# Reading the interface between a minibinder and a DUF1579 protein

The starting design is a helical minibinder of 71 residues that rests its second, third and fourth helices against the target, a DUF1579 domain-containing protein.

Target sequence: MKLLQQWAGNWAGEERIAATRWGPGGNALGVISARMELGGRILVQDYREERDGQPALQVHAVFVAEAEERFSLYWFDSYGFVPQQPAAGYWDGERLVFVRRSPRGQSRHIYTMPDARGYRFTLESSFDEGASWEPVLDADYGRAQTPG

Starting design: MTVEELRRAVEAYRRDGRIERFRAVHDQLDAALVEARGDPARTRAINDLYDELLRLAFQHGLNVIRSVIAN

Computed backbone of the complex, before any changes:
């Protein structure tokens, strides 16, 4: 089964950013174009975030199927960070979840299975070794029409 | 890097506001945090600087949080 194929296509939707100790929350628009590459072994996602009509973040993400229910996420964004390791991913029967560890703590990227309405994305942080998770951003991405 | 050197790096970002400087300072703080394992006072000082860096980044743009959390 090529699970990653479910997230291929064009998507767009509202993003809600949580208030944190570093600053207020807000809203943004996310725009996504994703495609299967390398004979269906990877999904390549090009993501653009806009805030108040202005470009805010661009991401080139590579999702890799390592095994039937084991995945990796390589995240490259317009801040130019160089990932030392991919986030480790798994399918839990309902959601595709990627976990990344850093000196600062843990984060997870959570993707629901797409349906006719689209899919939900959640980004969360943990500072207690995964015992609890704080929301950072959530988004509802709907299927987008491609002009022309 | 010493805590004082890291503090000066964060202050340089306050004046500069450029993404490249944010990334450089962020990476310096991450490296320093690794080196401070087993030293609670140093770890606290570095985390305080990290919080200051992120607050400054928010003053320059809200998109920083998704990038920082992802990296």
């Amino acid at each position: 089964m090529k699970l990653l194929q479910q997230w291929a296509g064009n998507w767009a939707g509202e993003e809600r950013i949580a208030a944190t100790r570093w600053g207020p929350g807000g809203n943004a628009l996310g725009v996504i174009s994703a495609r299967m590459e390398l004979g269906g072994r990877i999904l390549v996602q090009d993501y653009r975030e806009e805030r108040d009509g202005q470009p805010a973040l661009q991401v080139h993400a590579v999702f890799v199927a390592e095994a039937e229910e084991r995945f990796s996420l390589y995240w490259f964004d317009s801040y130019g960070f160089v990932p030392q390791q991919p986030a480790a991913g798994y399918w839990d029967g309902e959601r595709l979840v990627f976990v990344r560890r850093s000196p600062r703590g843990q984060s997870r990227h959570i993707y629901t299975m797409p349906d006719a309405r689209g899919y939900r994305f959640t980004l969360e942080s943990s500072f207690d070794e995964g015992a609890s998770w704080e929301p950072v951003l959530d988004a509802d991405y709907g299927r987008a029409q491609t002009p022309g | 890097m010493t805590v004082e050197e890291l503090r000066r790096a964060v202050e340089a970002y306050r004046r500069d506001g450029r993404i490249e400087r944010f990334r450089a300072v962020h990476d310096q703080l991450d490296a320093a945090l690794v080196e401070a394992r087993g030293d609670p006072a140093r770890t606290r000082a570095i985390n305080d600087l990290y919080d200051e860096l992120l607050r400054l980044a928010f003053q320059h743009g809200l998109n920083v949080i998704r990038s920082v959390i992802a990296n």

Helix 2 lies along the target loops bearing Y79, F81, P103 and R104. Helix 3 covers the target's R21 and W22, and helix 4 reaches its strands. Every structure and binding outcome here comes from computational prediction, not measurement.

## Helices 3 and 4 and the loop between them

With F58->R in helix 3 and N63->H in the following loop, does the binder retain, exceed or fall short of its starting affinity? It is predicted to exceed it, and this variant becomes the current lead. F58 lay against the target's W22 and G23, whereas R58 meets P24. H63 keeps the asparagine's contacts with target R51 and A56, adding a hydrogen bond to R51 and a backbone hydrogen bond to Y79. Those bonds may help, but we cannot credit either edit alone.

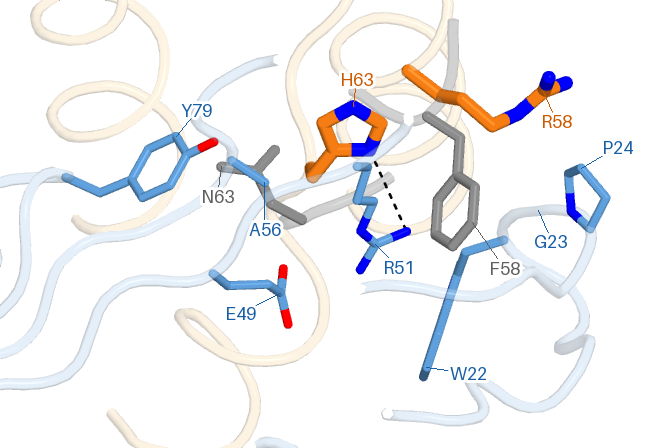
F58->R and N63->H, with old side chains gray, new ones orange, and target residues including W22, P24, R51 and Y79 blue. Throughout, dashed lines are the polar contacts of just the one model drawn; the text goes by what most predictions agree on, which may be fewer bonds.

Can you tell whether L54->F, in helix 3, makes a weaker binder? Not weaker, just about equivalent in the prediction, so L54 stays. Both side chains rest on target W22, while the binder's D51 loses its hold on that tryptophan. The larger ring seems to offer no net advantage.

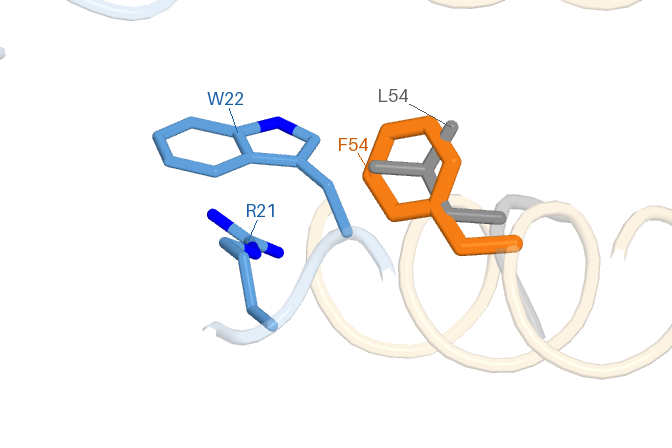
L54->F beside target R21 and W22.

Is the binder improved by I69->F in helix 4? It appears not; computed binding hardly changes, and the edit is dropped. Isoleucine touches target L123 and makes a backbone hydrogen bond to S107. Phenylalanine keeps both and also reaches target W22, S125, F127 and V136. Touching more of the target is apparently not enough.

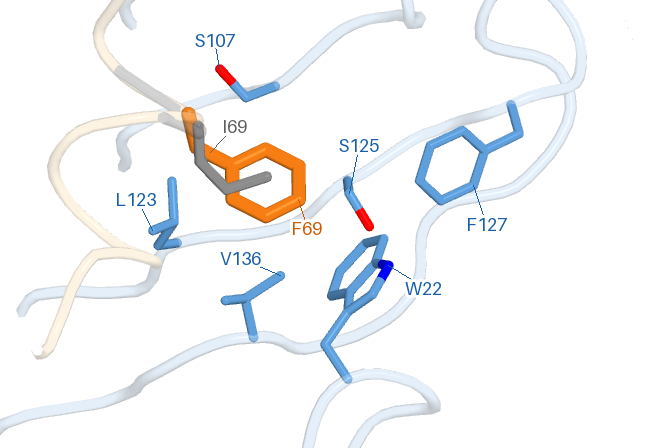
I69->F among target W22, S107, L123, S125, F127 and V136.

## Along helix 2

Does D30->S weaken or strengthen binding? Neither; predicted binding is about steady, and D30 remains. The aspartate lies against target P103 and forms a salt bridge with R104, while the small, neutral serine only grazes P103. This suggests that the bridge contributes little, as is common where water competes for charges.

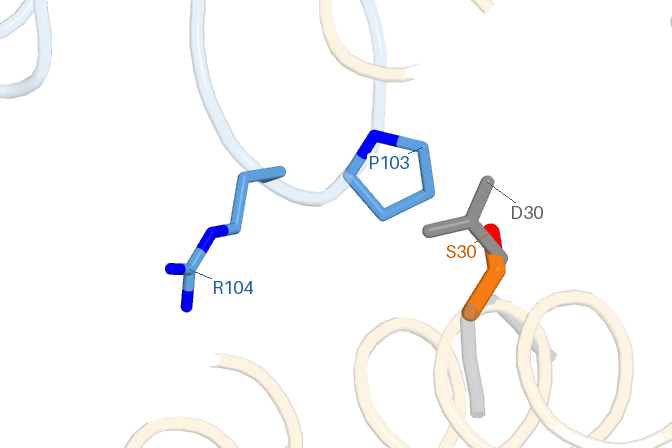
D30->S near target P103 and R104.

Does the F22->I variant match, surpass or trail the current lead? It trails in predicted binding and is set aside. Phenylalanine meets the ring of target F81, but isoleucine finds no lasting partner, and the neighbouring binder residue R23 loses its hydrogen bond to the backbone of target Y79. A shorter, branched side chain probably lacks the reach for this aromatic loop.

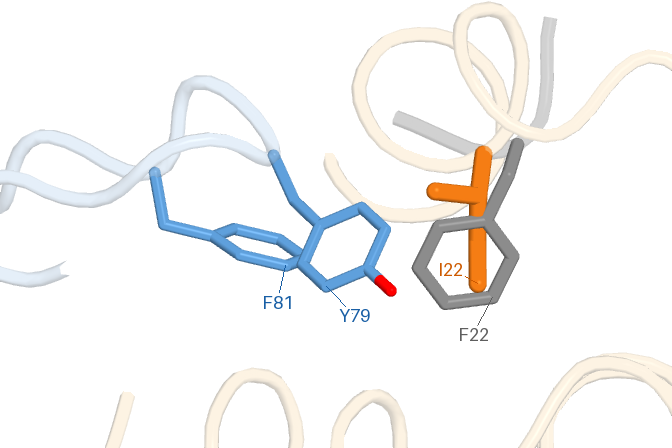
F22->I with target Y79 and F81.

## The strand surface and the body of helix 3

Would you say that I69->L makes this a weaker binder? Not weaker; it is modelled as stronger, and the current lead takes up the edit. Leucine preserves the backbone bond to target S107 and the contact with L123, and now also fits against S107, S125 and V136. Since phenylalanine spread further without benefit, the likely advantage is shape: leucine has isoleucine's size but branches further from the backbone.

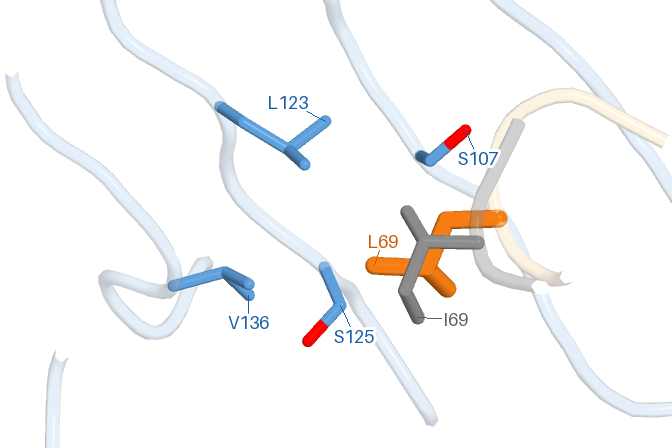
I69->L against target S107, L123, S125 and V136.

Does L53->N, in helix 3, improve the binder? By prediction it does, and this edit is carried forward too. Neither the hydrophobic leucine nor the polar asparagine keeps in contact with the target. Elsewhere, target R104 trades polar bonds with the binder's H26 and D30 for a salt bridge with D51 and contact with N47. The effect may be indirect; contacts at position 53 do not explain it.

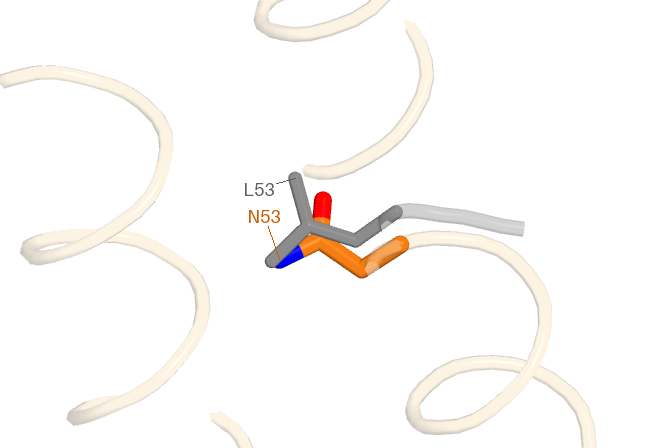
L53->N, with no target residue close enough to be drawn.

## The binder's C-terminal end and its surroundings

Do S67->Y in helix 4 and N71->F at the chain's end weaken or strengthen binding? They weaken predicted binding greatly, and neither is kept. Both positions still touch target F81, and the new rings reach Y79 and R100 respectively, but serine's hydrogen bond to target D77 disappears. That loss or the added bulk could be responsible; the pair does not let us assign blame.

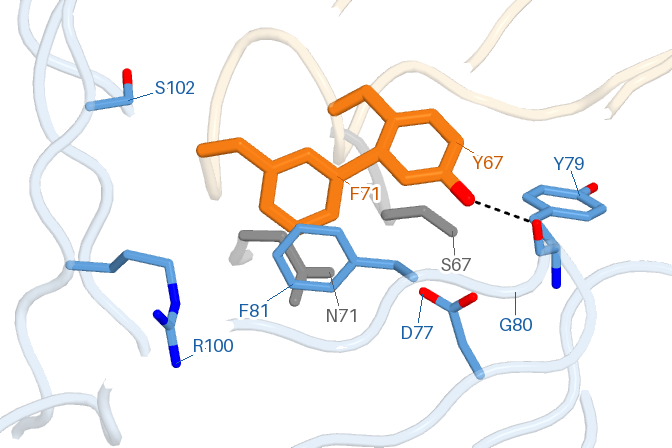
S67->Y and N71->F near target D77, Y79, F81 and R100, with the old binder laid onto the new pose.

With D30->E in helix 2 and L69->S in helix 4, does binding hold, rise or fall? It is computed to fall, so the current lead stands. The longer glutamate stays on target P103 and adds a salt bridge to R100. Serine gains a backbone hydrogen bond to target H109 but gives up leucine's packing against S107, S125 and V136. Lost hydrophobic contact is a plausible cause, although neither edit is tested alone.

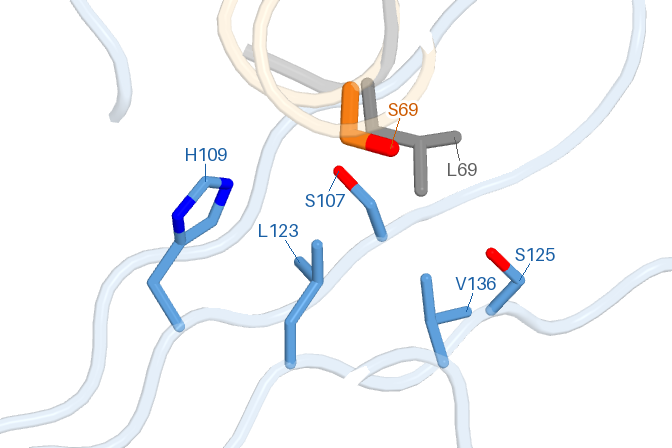
L69->S with target S107, H109, L123, S125 and V136.

## The target loops beneath helices 2 and 3

Might Y50->F, in helix 3, make a weaker binder? Yes, weaker in the prediction, so tyrosine stays. Both rings lie against target R104, but the binder's D51 loses its salt bridge to target R21, and N47 parts from target R104. The hydroxyl may support this polar neighbourhood, though it makes no steady hydrogen bond to the target in the current lead.

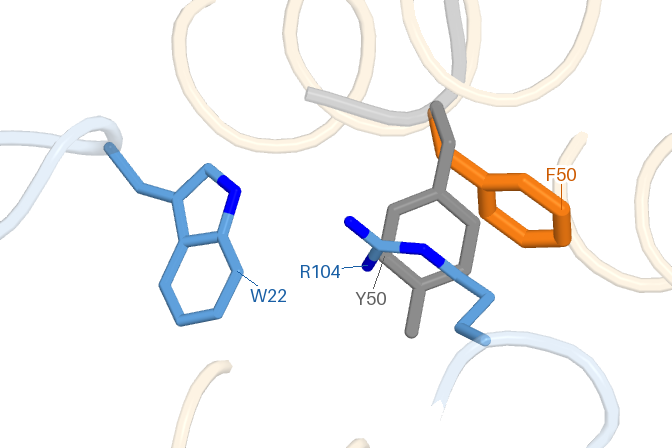
Y50->F beside target W22 and R104.

Is the binder improved by Y50->M? It appears not; modelled binding worsens, and the edit is discarded. Methionine also touches target R104, yet the bridge from binder D51 to target R21 is again missing. A flexible, nonpolar chain seems unable to stand in for a ring with a polar tip.

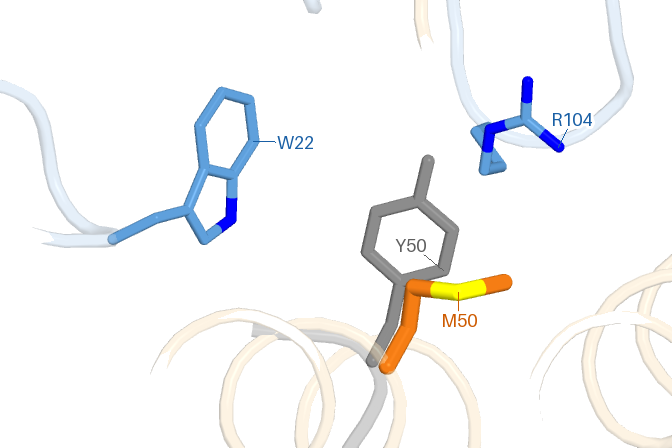
Y50->M beside target W22 and R104.

Which way does L54->W move binding? It weakens the predicted affinity, and leucine is retained. Tryptophan keeps the contact with target W22 and extends to R104 and F127, while the binder's H63 and S67 slip off target A56 and F81 respectively. With phenylalanine tolerated here, we might infer that the still larger ring starts to shift the binder.

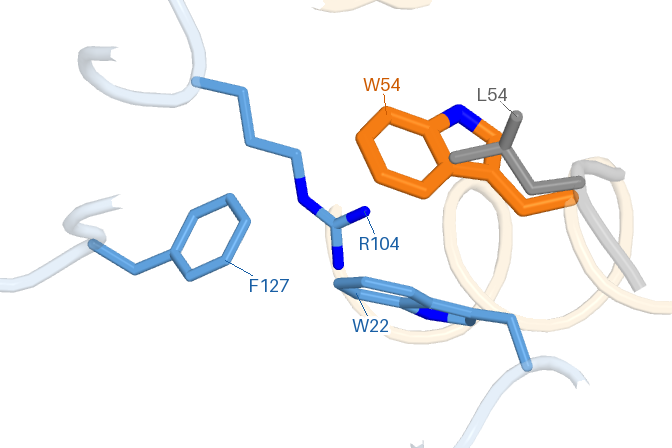
L54->W among target W22, R104 and F127.

Does R23->D, in helix 2, leave the binder level with, ahead of or behind the current lead? Far behind in predicted binding, so arginine stays. It lies across target G80 and F81 and hydrogen bonds to the backbone of Y79. A short, negative aspartate probably can do neither job, but this variant cannot be placed reliably on the target, so its contacts are unknown.

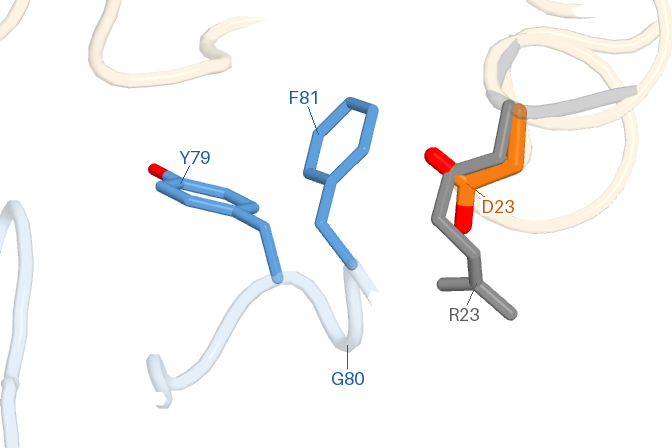
R23->D near target Y79, G80 and F81, with the variant laid onto the earlier design's pose.

Do you suppose L33->E, further along helix 2, gives a weaker binder? Yes, it is predicted to be much weaker and is not adopted. Glutamate touches target P103 and R104 just as leucine does, but forms no salt bridge, and binder D51 loses its bridge to target R21. The likely cost is an unpaired charge where a hydrophobic side chain sat.

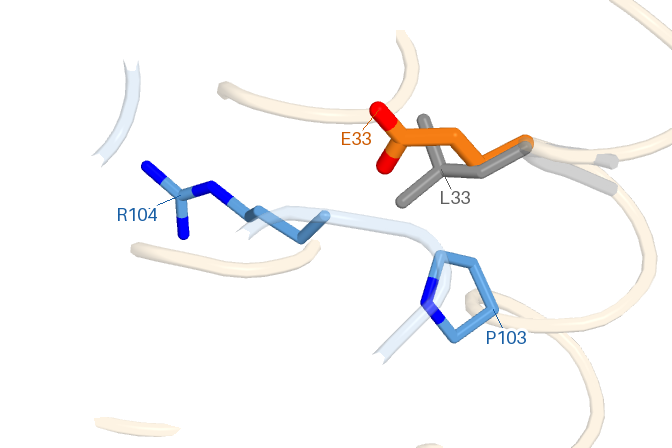
L33->E against target P103 and R104.

Is the binder any better with Y50->F and, in helix 4, V64->L? It appears not; expected binding declines, and both are left behind. Leucine rests on target Y79 as valine did. F50 touches target W22 as well as R104, whose salt bridge moves from binder D51 to D30. Y50->F was already unfavourable alone, so we learn only that V64->L does not rescue it.

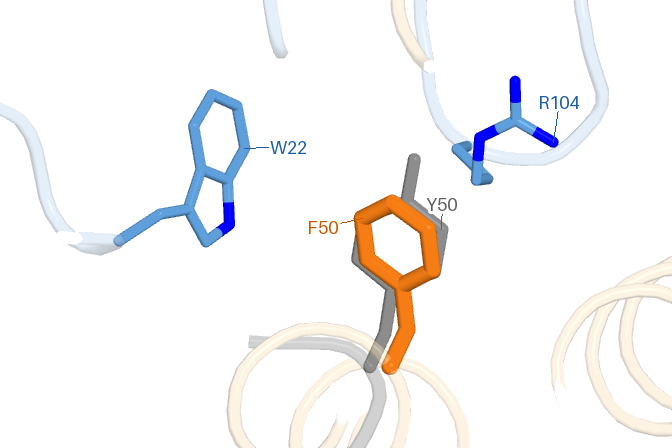
Y50->F with target W22 and R104.

Does Y50->D strengthen or weaken binding? It weakens it in the prediction, and the current lead is unchanged. Aspartate stays against target R104 and forms salt bridges with both R104 and R21, while binder D51 no longer packs against R21 and binder F22 leaves target F81. Complementary charge apparently cannot replace tyrosine's combination of ring and hydroxyl.

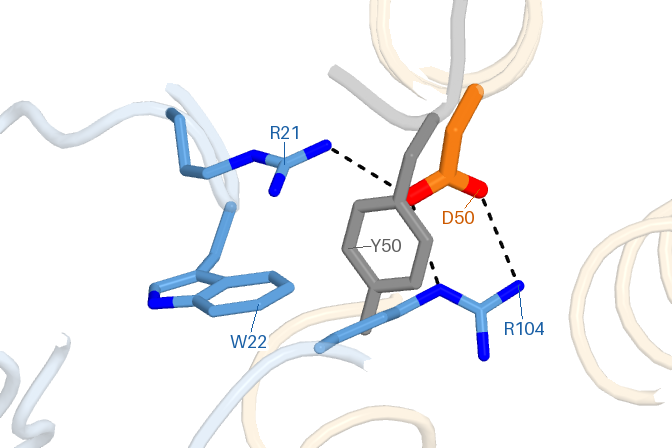
Y50->D with target R21, W22 and R104.

## The whole interface

The best design overall carries L53->N, F58->R, N63->H and I69->L. It is predicted to bind far better than the starting design, with a confidently modelled interface.

Final design: MTVEELRRAVEAYRRDGRIERFRAVHDQLDAALVEARGDPARTRAINDLYDENLRLARQHGLHVIRSVLAN

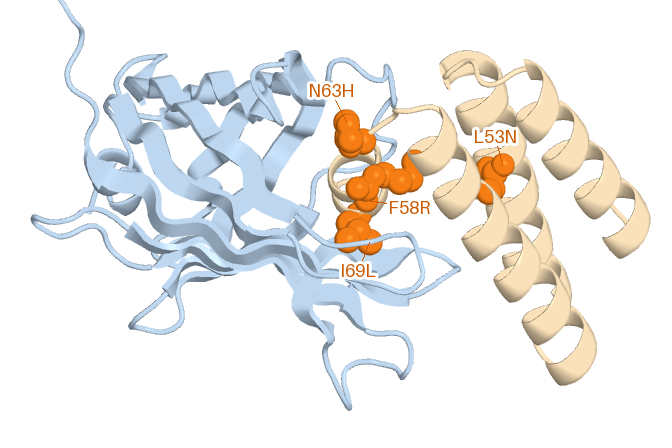
The final complex, with the target pale blue, the binder pale orange and side chains that differ from the start as orange spheres.

What, then, does this target want from a binder? On helix 2, the predictions favor an aromatic F22 and a long, hydrogen-bonding R23 against the target loop from Y79 to F81, with hydrophobic L33 beside target P103 and R104. The charge at binder position 30 seems dispensable. On helix 3, they favor tyrosine at 50, asparagine over leucine at 53, and leucine or phenylalanine at 54 against target W22. Arginine at 58 and histidine at 63 are supported only as a pair.

On helix 4, leucine is the preferred fit at 69. The binder's R66 and S67 bond to the target's acidic E15 and D77, and its D51 bridges target R21 and R104, although none of these three is tested alone.

The predictions argue against acids at binder positions 23, 33 and 50, isoleucine at 22, nonpolar replacements at 50, tryptophan at 54, paired aromatics at 67 and 71, and serine at 69 together with glutamate at 30. They favor side chains that suit the local shape and polarity over those that simply touch more of the target.